The target is the omega subunit of DNA-directed RNA polymerase from Verrucomicrobiota, or possibly one domain of it.

Target sequence: MRDDYLKEAQKVINDPNVLINVVSRRVKQLRHGNRPLVESLEKLAPEDIALREIIEGKISHELAVIK

Its site combines a loop with neighboring helical surfaces, and the binder is a 126-residue nanobody.

Starting binder sequence: QVQLVESGGGLVQAGGSLRLSCAVSGRPVSRLEVGWFRQAPGKEREFVAGISSKTGFTYVADSAKGRFTISRDNAKNSVYLQMDSLKPEDTALYYCAAYEPPSRGETVGSESNFYWGQGTQVTVSS

Predicted structure:
Amino acid sequence: MRDDYLKEAQKVINDPNVLINVVSRRVKQLRHGNRPLVESLEKLAPEDIALREIIEGKISHELAVIK
Amino acid sequence: QVQLVESGGGLVQAGGSLRLSCAVSGRPVSRLEVGWFRQAPGKEREFVAGISSKTGFTYVADSAKGRFTISRDNAKNSVYLQMDSLKPEDTALYYCAAYEPPSRGETVGSESNFYWGQGTQVTVSS
């Protein structure tokens, strides 16, 4: 898990418990074959894909809570 | 028919700076995922920095974090890599790379879909 992505994602989702829940739910979706919502020339682990999706405004805690 | 032309490489002392340029033709740079890779002798090519076509989000490899900055100038159809605090380990052939993200429904990131420049040499001496 990249510390720089974690720091940036915390600016979007301030509560660390909410942030961890969003990332965990999105990682499960990605591992089940759901398509990444961000583009990257760098290969990223699913955790870092989820963090990038939060940073770039592609997912929110509302989506993770509801689903 | 995307073409990428790198420039700005050269010889520099450790601690110095260089600015690499990637001139893009054949497509507006704003439609491309663009970034930099590098390859040192005897090593595999590695990612250095990228800029997202859709959001403009910039991202760098861990080895370049805090030292390298990528930027894009749409008016000049170019992408830049500002390299500061250069180290001998940064010595490599630096390539500009790009691909056009699919408009809908496809995953990207395959090297077979990339456009590549010829490379520009960066040599950092002690």

Residues are numbered sequentially along each chain, not by an antibody scheme. At the start, binder Glu33, Phe37, Phe47, Tyr99 and Phe114 gather around Leu41 in the target loop, while CDR2 meets target Tyr5, Arg52, Ile55 and Glu56 on the helices. The structures and binding effects described here may be plausible, but all are computed, not measured. Each trial makes one substitution in the incumbent, the best binder so far.

## Trial 1: Val29Leu

Val29, in CDR1, has no stable contact with the target. Leucine is predicted to be neutral and is not kept. It makes no stable contact either, and binder Tyr99 lets go of target Glu39 and Leu41 at no evident cost.

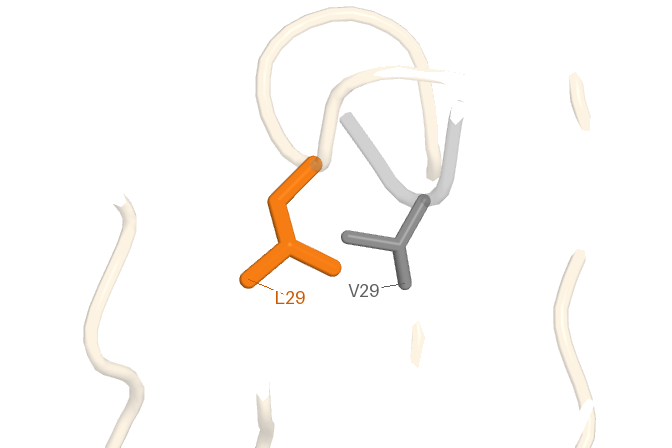
Val29Leu, with the old side chain gray and the new one orange; target residues, blue in close-ups, are too distant to appear here. Here and below, any dashes link polar atoms that lie close in one sampled model; the description keeps to bonds found in a majority of the models.

## Trial 2: Glu111Asp

Glu111, in CDR3, also lacks a lasting target contact. Predicted affinity is essentially unchanged with aspartate, so the incumbent stays. The shorter side chain keeps the charge and finds no partner.

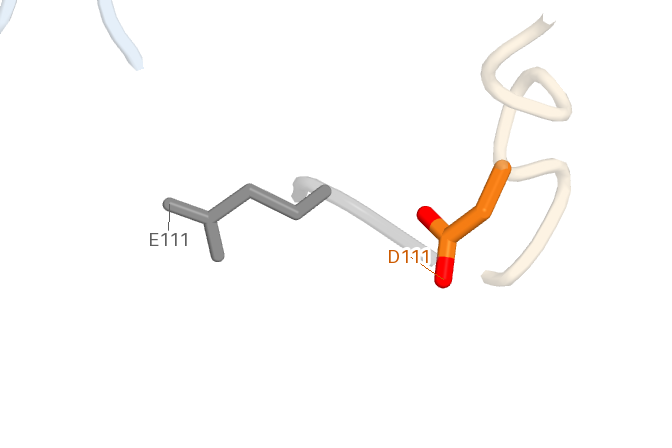
Glu111Asp, with the old binder overlaid on the new pose and no target residue near enough to draw.

## Trial 3: Tyr99Ser

Tyr99, in CDR3, hydrogen-bonds to target Glu39 and rests against Leu41. The substitution is computed to be favorable, and Ser99 enters the incumbent. Serine only grazes Leu41, but binder Ser53 now bonds to target Glu39 through both backbone and side chain. Removing the ring may let the target loop settle against CDR2, despite bringing Glu39 near the like charge of binder Glu33.

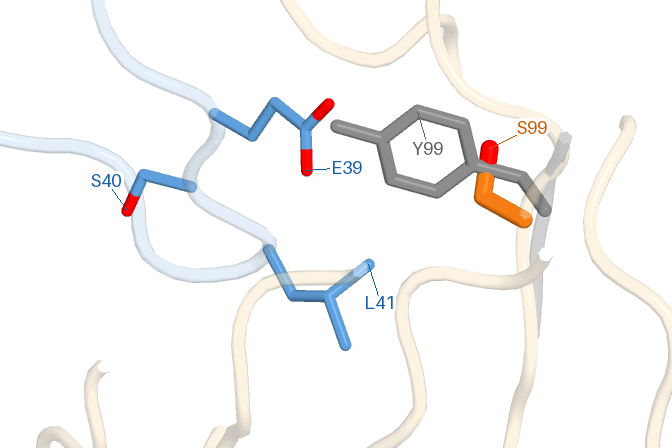
Tyr99Ser with target Glu39, Ser40 and Leu41.

## Trial 4: Tyr59Asn

Tyr59, in CDR2, lies against target Ser40, Glu42 and Arg52 and hydrogen-bonds to the Leu41 backbone. Predicted affinity falls sharply with asparagine, and tyrosine stays. Asn59 bonds only to target Glu42, the pose shifts, and framework contacts with target Arg2 and Asp4 disappear. The small amide probably cannot span loop and helix as tyrosine does.

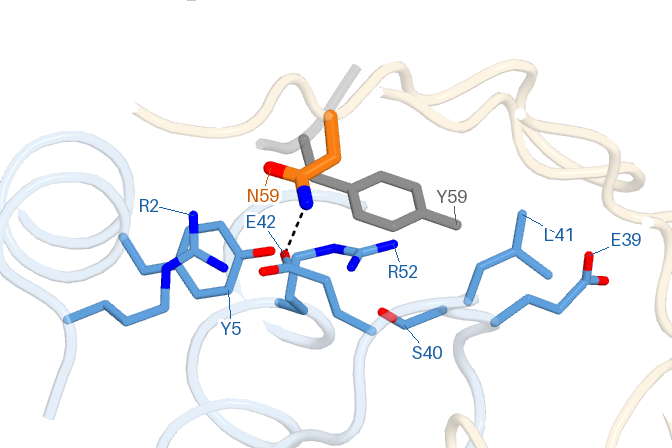
Tyr59Asn with target residues including Ser40, Leu41, Glu42 and Arg52.

## Trial 5: Tyr59Trp

The same tyrosine, bridging the target loop and Arg52, becomes a larger aromatic. This variant is predicted to bind worse and is dropped. In a shifted pose, Trp59 contacts target Tyr5, Arg52 and Ile55 but has no bond to the Leu41 backbone. Extra ring surface apparently does not replace a well-placed hydroxyl.

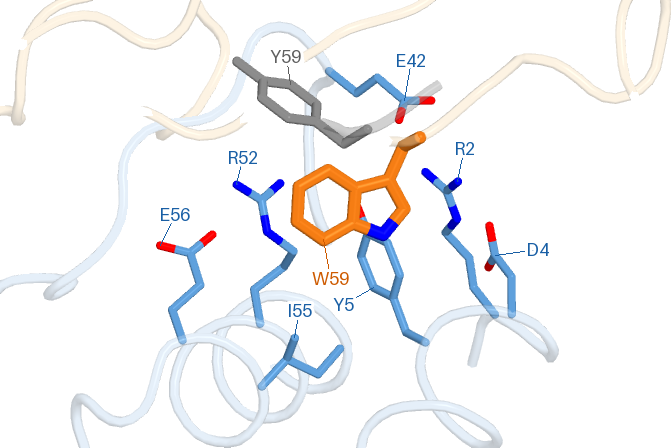
Tyr59Trp with target residues including Tyr5, Arg52 and Ile55.

## Trial 6: Phe57Ala

Phe57, in CDR2, covers target Arg52, Ile55 and Glu56. The predicted effect of alanine is negative, and the incumbent stands. Ala57 merely brushes Glu56, and the binder moves, losing the backbone bond from its Ser53 to target Glu39. A methyl group is likely too small to cover this helical patch.

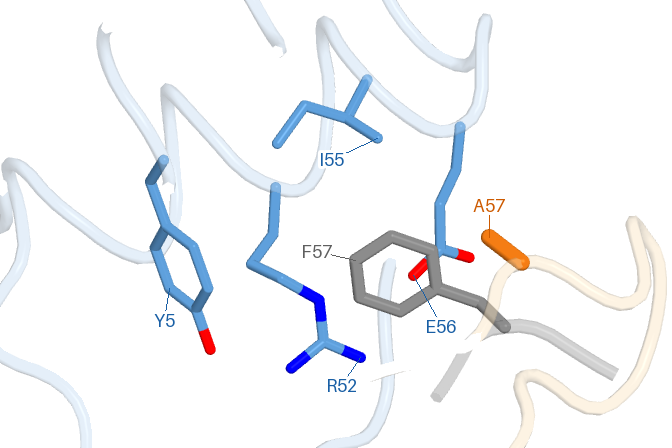
Phe57Ala with target Tyr5, Arg52, Ile55 and Glu56.

## Trial 7: Tyr59Leu

Leucine replaces the tyrosine that touches target Ser40, Glu42 and Arg52 and bonds to Leu41. The substitution is predicted to be strongly deleterious and is discarded. The pose changes, leaving Leu59 against target Tyr5 alone. Hydrophobicity seems insufficient without tyrosine's reach and hydrogen bond.

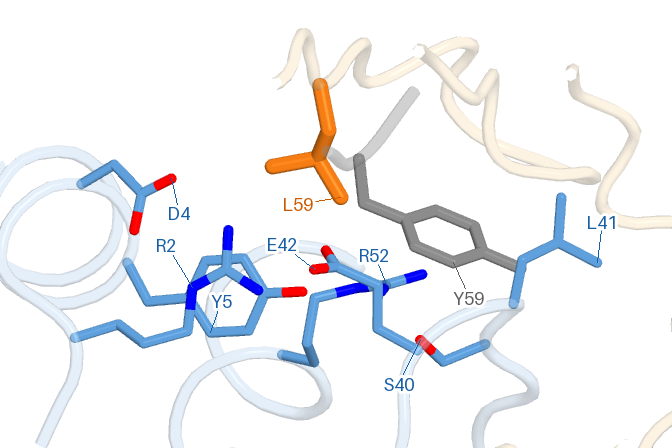
Tyr59Leu with target residues including Tyr5, Leu41 and Arg52.

## Trial 8: Glu33Tyr

Glu33, in CDR1, contacts target Leu41 and the like-charged Glu39. Tyrosine is computed to be unfavorable, so glutamate remains. Tyr33 lies along target Glu39 to Leu41 and bonds to Arg52, but the pose shifts and binder Phe57 loses that arginine. Disturbing CDR2 may cost more than relieving the charge repulsion gains.

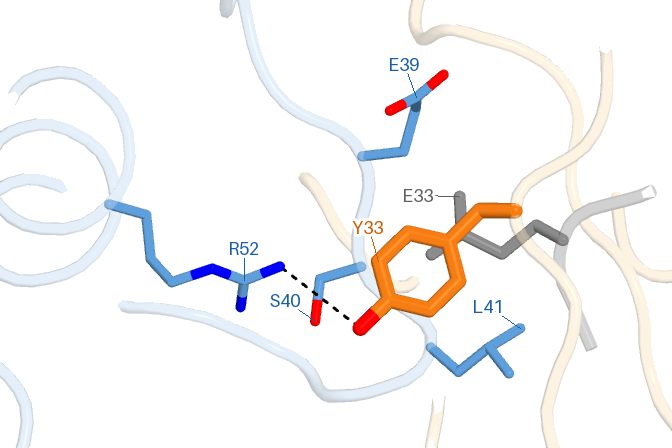
Glu33Tyr with target Glu39, Ser40, Leu41 and Arg52.

## Trial 9: Glu106Gly

Glu106, in CDR3, makes only glancing contact with target Arg35. Predicted affinity rises with glycine, which is carried forward. The Gly106 backbone bonds to target Arg35 and to the Pro36 backbone. Binder Thr107 gains a main-chain pairing with target Val38, and binder Val108 moves from target Leu41 to Pro36 and Leu44. Glycine's flexibility probably lets CDR3 align with the target loop.

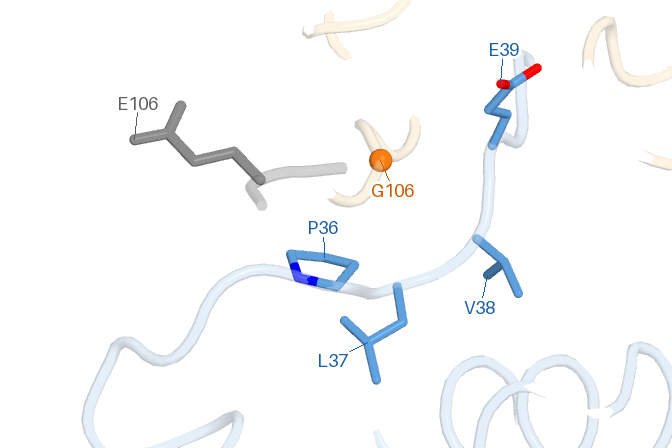
Glu106Gly, with the old binder overlaid on the new pose, beside target Pro36, Leu37, Val38 and Glu39.

## Trial 10: Tyr59Trp

In the updated incumbent, Tyr59 still meets target Ser40, Glu42, Arg52 and the Leu41 backbone. The predicted effect of tryptophan is again negative, and it is not adopted. Trp59 contacts target Tyr5, Glu8, Arg52 and Ile55, while binder Phe57 loses Arg52. The larger ring appears to abandon the loop and compete with its neighbor.

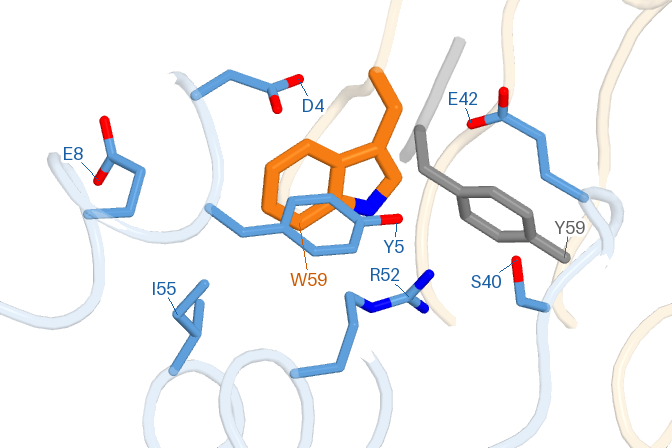
Tyr59Trp with target residues including Tyr5, Glu8, Arg52 and Ile55.

## Trial 11: Val34Ala

Val34, in CDR1, is at the edge of contact with target Leu41. Alanine is predicted to be neutral, and valine is retained. Ala34 is just as marginal, suggesting that this side chain contributes little to the interface.

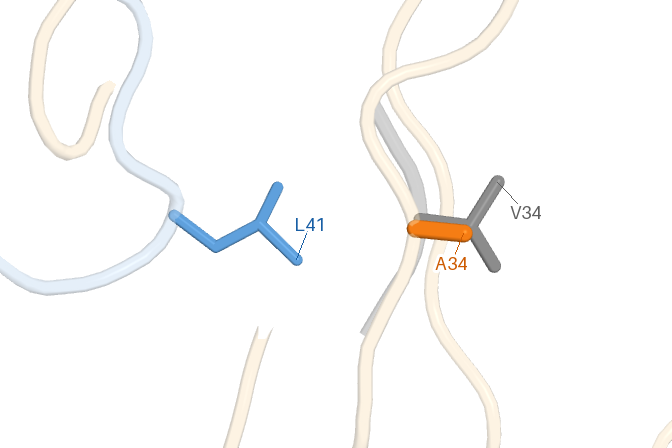
Val34Ala with target Leu41.

## Trial 12: Phe57Tyr

Phe57 now sits against target Tyr5, Arg52, Ile55 and Glu56. Adding a hydroxyl is predicted to be beneficial, and Tyr57 joins the incumbent. The ring keeps the last three partners, and binder Asp62 gains contact with target Arg2. Binder Thr55 loses its bond to target Glu56, and binder Tyr59 leaves target Glu42. With no hydrogen bond from the new hydroxyl to the target, the contacts do not clearly explain the gain.

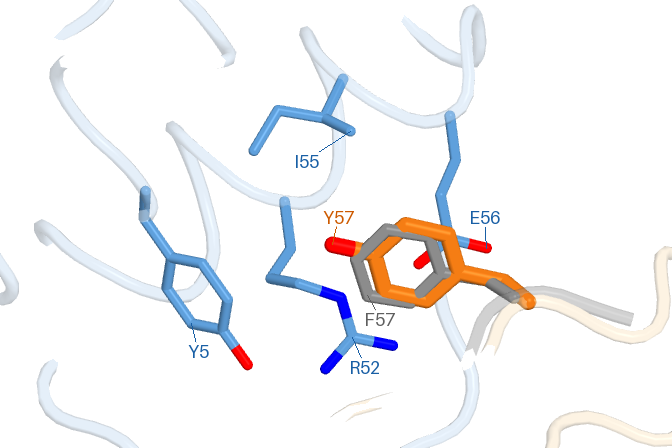
Phe57Tyr with target Tyr5, Arg52, Ile55 and Glu56.

## Trial 13: Tyr57Ala

Tyr57 rests on target Arg52, Ile55 and Glu56. With alanine the design is predicted to bind far worse, so tyrosine stays. Ala57 holds no stable contact, and target Glu39 loses both its contact with binder Ser52 and its bond to the Ser53 backbone. As in trial 6, the ring seems to steady the surrounding CDR2.

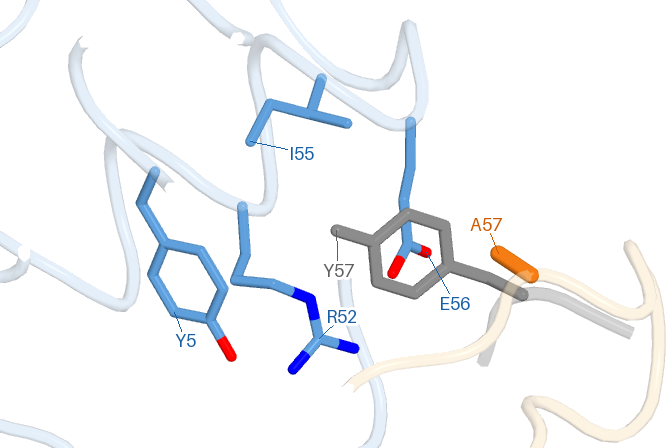
Tyr57Ala with target Tyr5, Arg52, Ile55 and Glu56.

## Trial 14: Arg104Lys

Arg104, in CDR3, bonds through its backbone to target Arg35. Predicted affinity holds about level with lysine, leaving the incumbent in place. Lys104 keeps the charge but only skims Arg35, so that bond is probably dispensable.

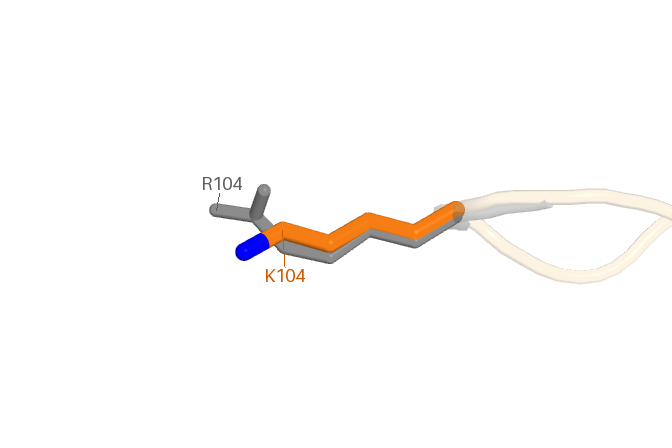
Arg104Lys, with no target residue near enough to draw.

## Trial 15: Glu33Tyr

Glu33 now bonds to the target Ser40 backbone as well as touching Glu39 and Leu41. Tyrosine is computed to be strongly unfavorable and is rejected. Tyr33 again bonds to target Arg52, which loses contact with binder Tyr57, while binder Tyr59 leaves target Ser40. The penalty may exceed that of trial 8 because there is now a bond to Ser40 to lose.

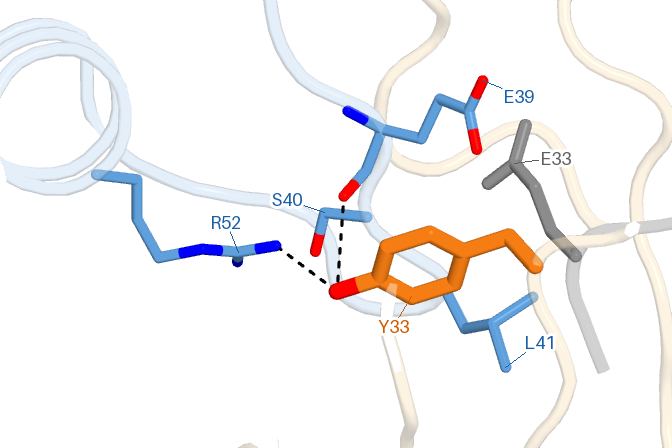
Glu33Tyr with target Glu39, Ser40, Leu41 and Arg52.

## Trial 16: Gly109Pro

Gly109, in CDR3, shares a main-chain hydrogen bond with target Ser40. The predicted effect of proline is negligible, and glycine remains. Pro109, which lacks an amide hydrogen, leans on target Leu41 and Lys43 instead. Binder Thr107 also loses its bond to Ser40, and binder Lys65 its salt bridge to target Asp4. The new packing may offset these losses.

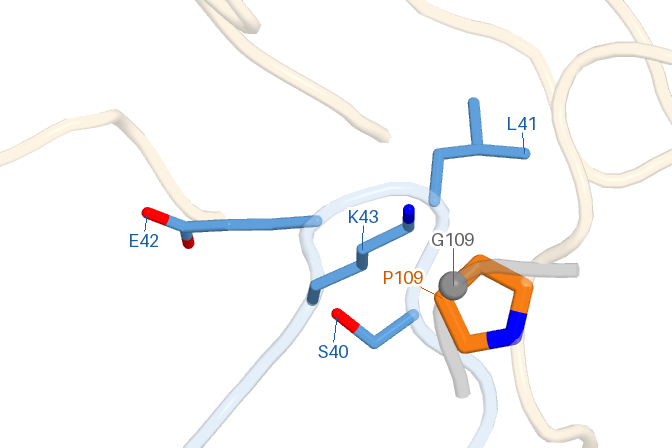
Gly109Pro with target Ser40, Leu41, Glu42 and Lys43.

## Trial 17: Ser53Tyr

Ser53, in CDR2, holds target Glu39 with backbone and side-chain hydrogen bonds. Predicted affinity falls with tyrosine, so serine is kept. Tyr53 touches Glu39 but makes neither bond, and the bonds from binder Glu33 to target Ser40 and binder Thr107 to target Val38 also go. The ring is probably too bulky for this close polar fit.

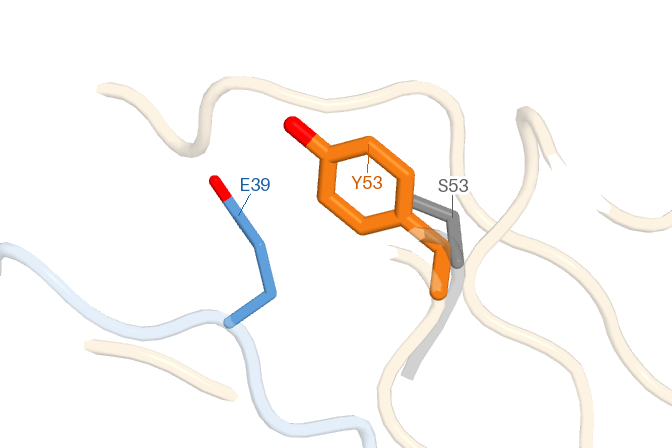
Ser53Tyr with target Glu39.

## Trial 18: Tyr59Asn

Tyr59 currently contacts target Ser40 and Arg52 and bonds to the Leu41 backbone. Asparagine is once more predicted to be highly deleterious and is not kept. Asn59 bonds to target Arg2, Tyr5 and Glu42, while binder Val60 and Asp62 lose their hold on Arg2. The new hydrogen bonds apparently cannot replace the bridge between loop and helix.

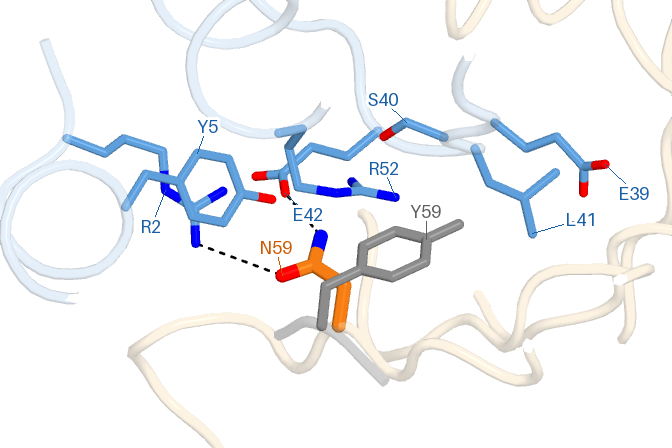
Tyr59Asn with target residues including Arg2, Tyr5, Leu41 and Glu42.

## Trial 19: Glu111Ser

Glu111 now lightly touches target Lys43. Serine is computed to be unfavorable, and the incumbent is unchanged. Ser111 has no stable contact, the pose shifts, and binder Gly106 and Thr107 lose their main-chain bonds to target Pro36 and Val38. Since aspartate is tolerated in an earlier background, negative charge may help position CDR3, though so faint a contact cannot establish this.

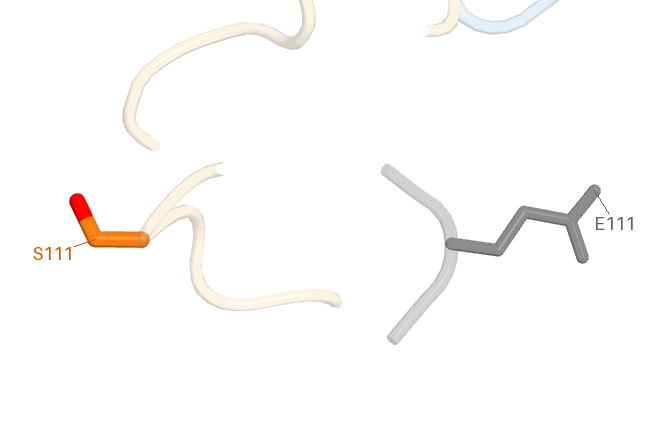
Glu111Ser, with the old binder overlaid on the new pose and no target residue near enough to draw.

## Final design

The best design comes from trial 12 and carries Phe57Tyr, Tyr99Ser and Glu106Gly. It is predicted to bind far better than the start, with a confidently modelled interface.

Final binder sequence: QVQLVESGGGLVQAGGSLRLSCAVSGRPVSRLEVGWFRQAPGKEREFVAGISSKTGYTYVADSAKGRFTISRDNAKNSVYLQMDSLKPEDTALYYCAASEPPSRGGTVGSESNFYWGQGTQVTVSS

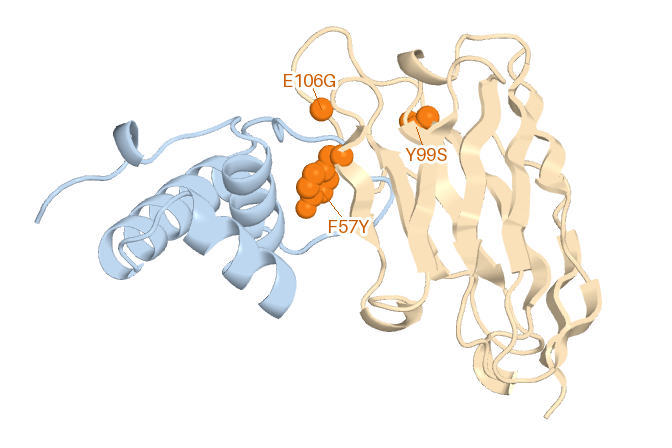
The final complex, with the target pale blue, the binder pale orange and the side chains that differ from the start as orange spheres.

## What this target wants

The predictions favor two aromatic residues in the binder's CDR2. Position 57 needs a ring over target Arg52, Ile55 and Glu56, with tyrosine ahead of phenylalanine. At position 59, tyrosine alone among the residues tried links target Arg52 to the Leu41 backbone.

Along the target loop, they favor small side chains and backbone hydrogen bonds: binder Ser53 holding target Glu39, serine in place of tyrosine at binder position 99, and binder Gly106 and Thr107 pairing with target Pro36 and Val38. Glutamate is preferred to tyrosine at binder position 33, despite the nearby like charge, and to serine at 111. Binder Phe37, Phe47 and Phe114 surround target Leu41, Val108 adds hydrophobic packing, and Asp62 and Lys65 form salt bridges to target Arg2 and Asp4, although none of these binder positions is tested directly.

The predictions argue against removing the ring at binder position 57, replacing Tyr59, or adding tyrosine's bulk at 33 or 53, even when the substitution makes new contacts of its own.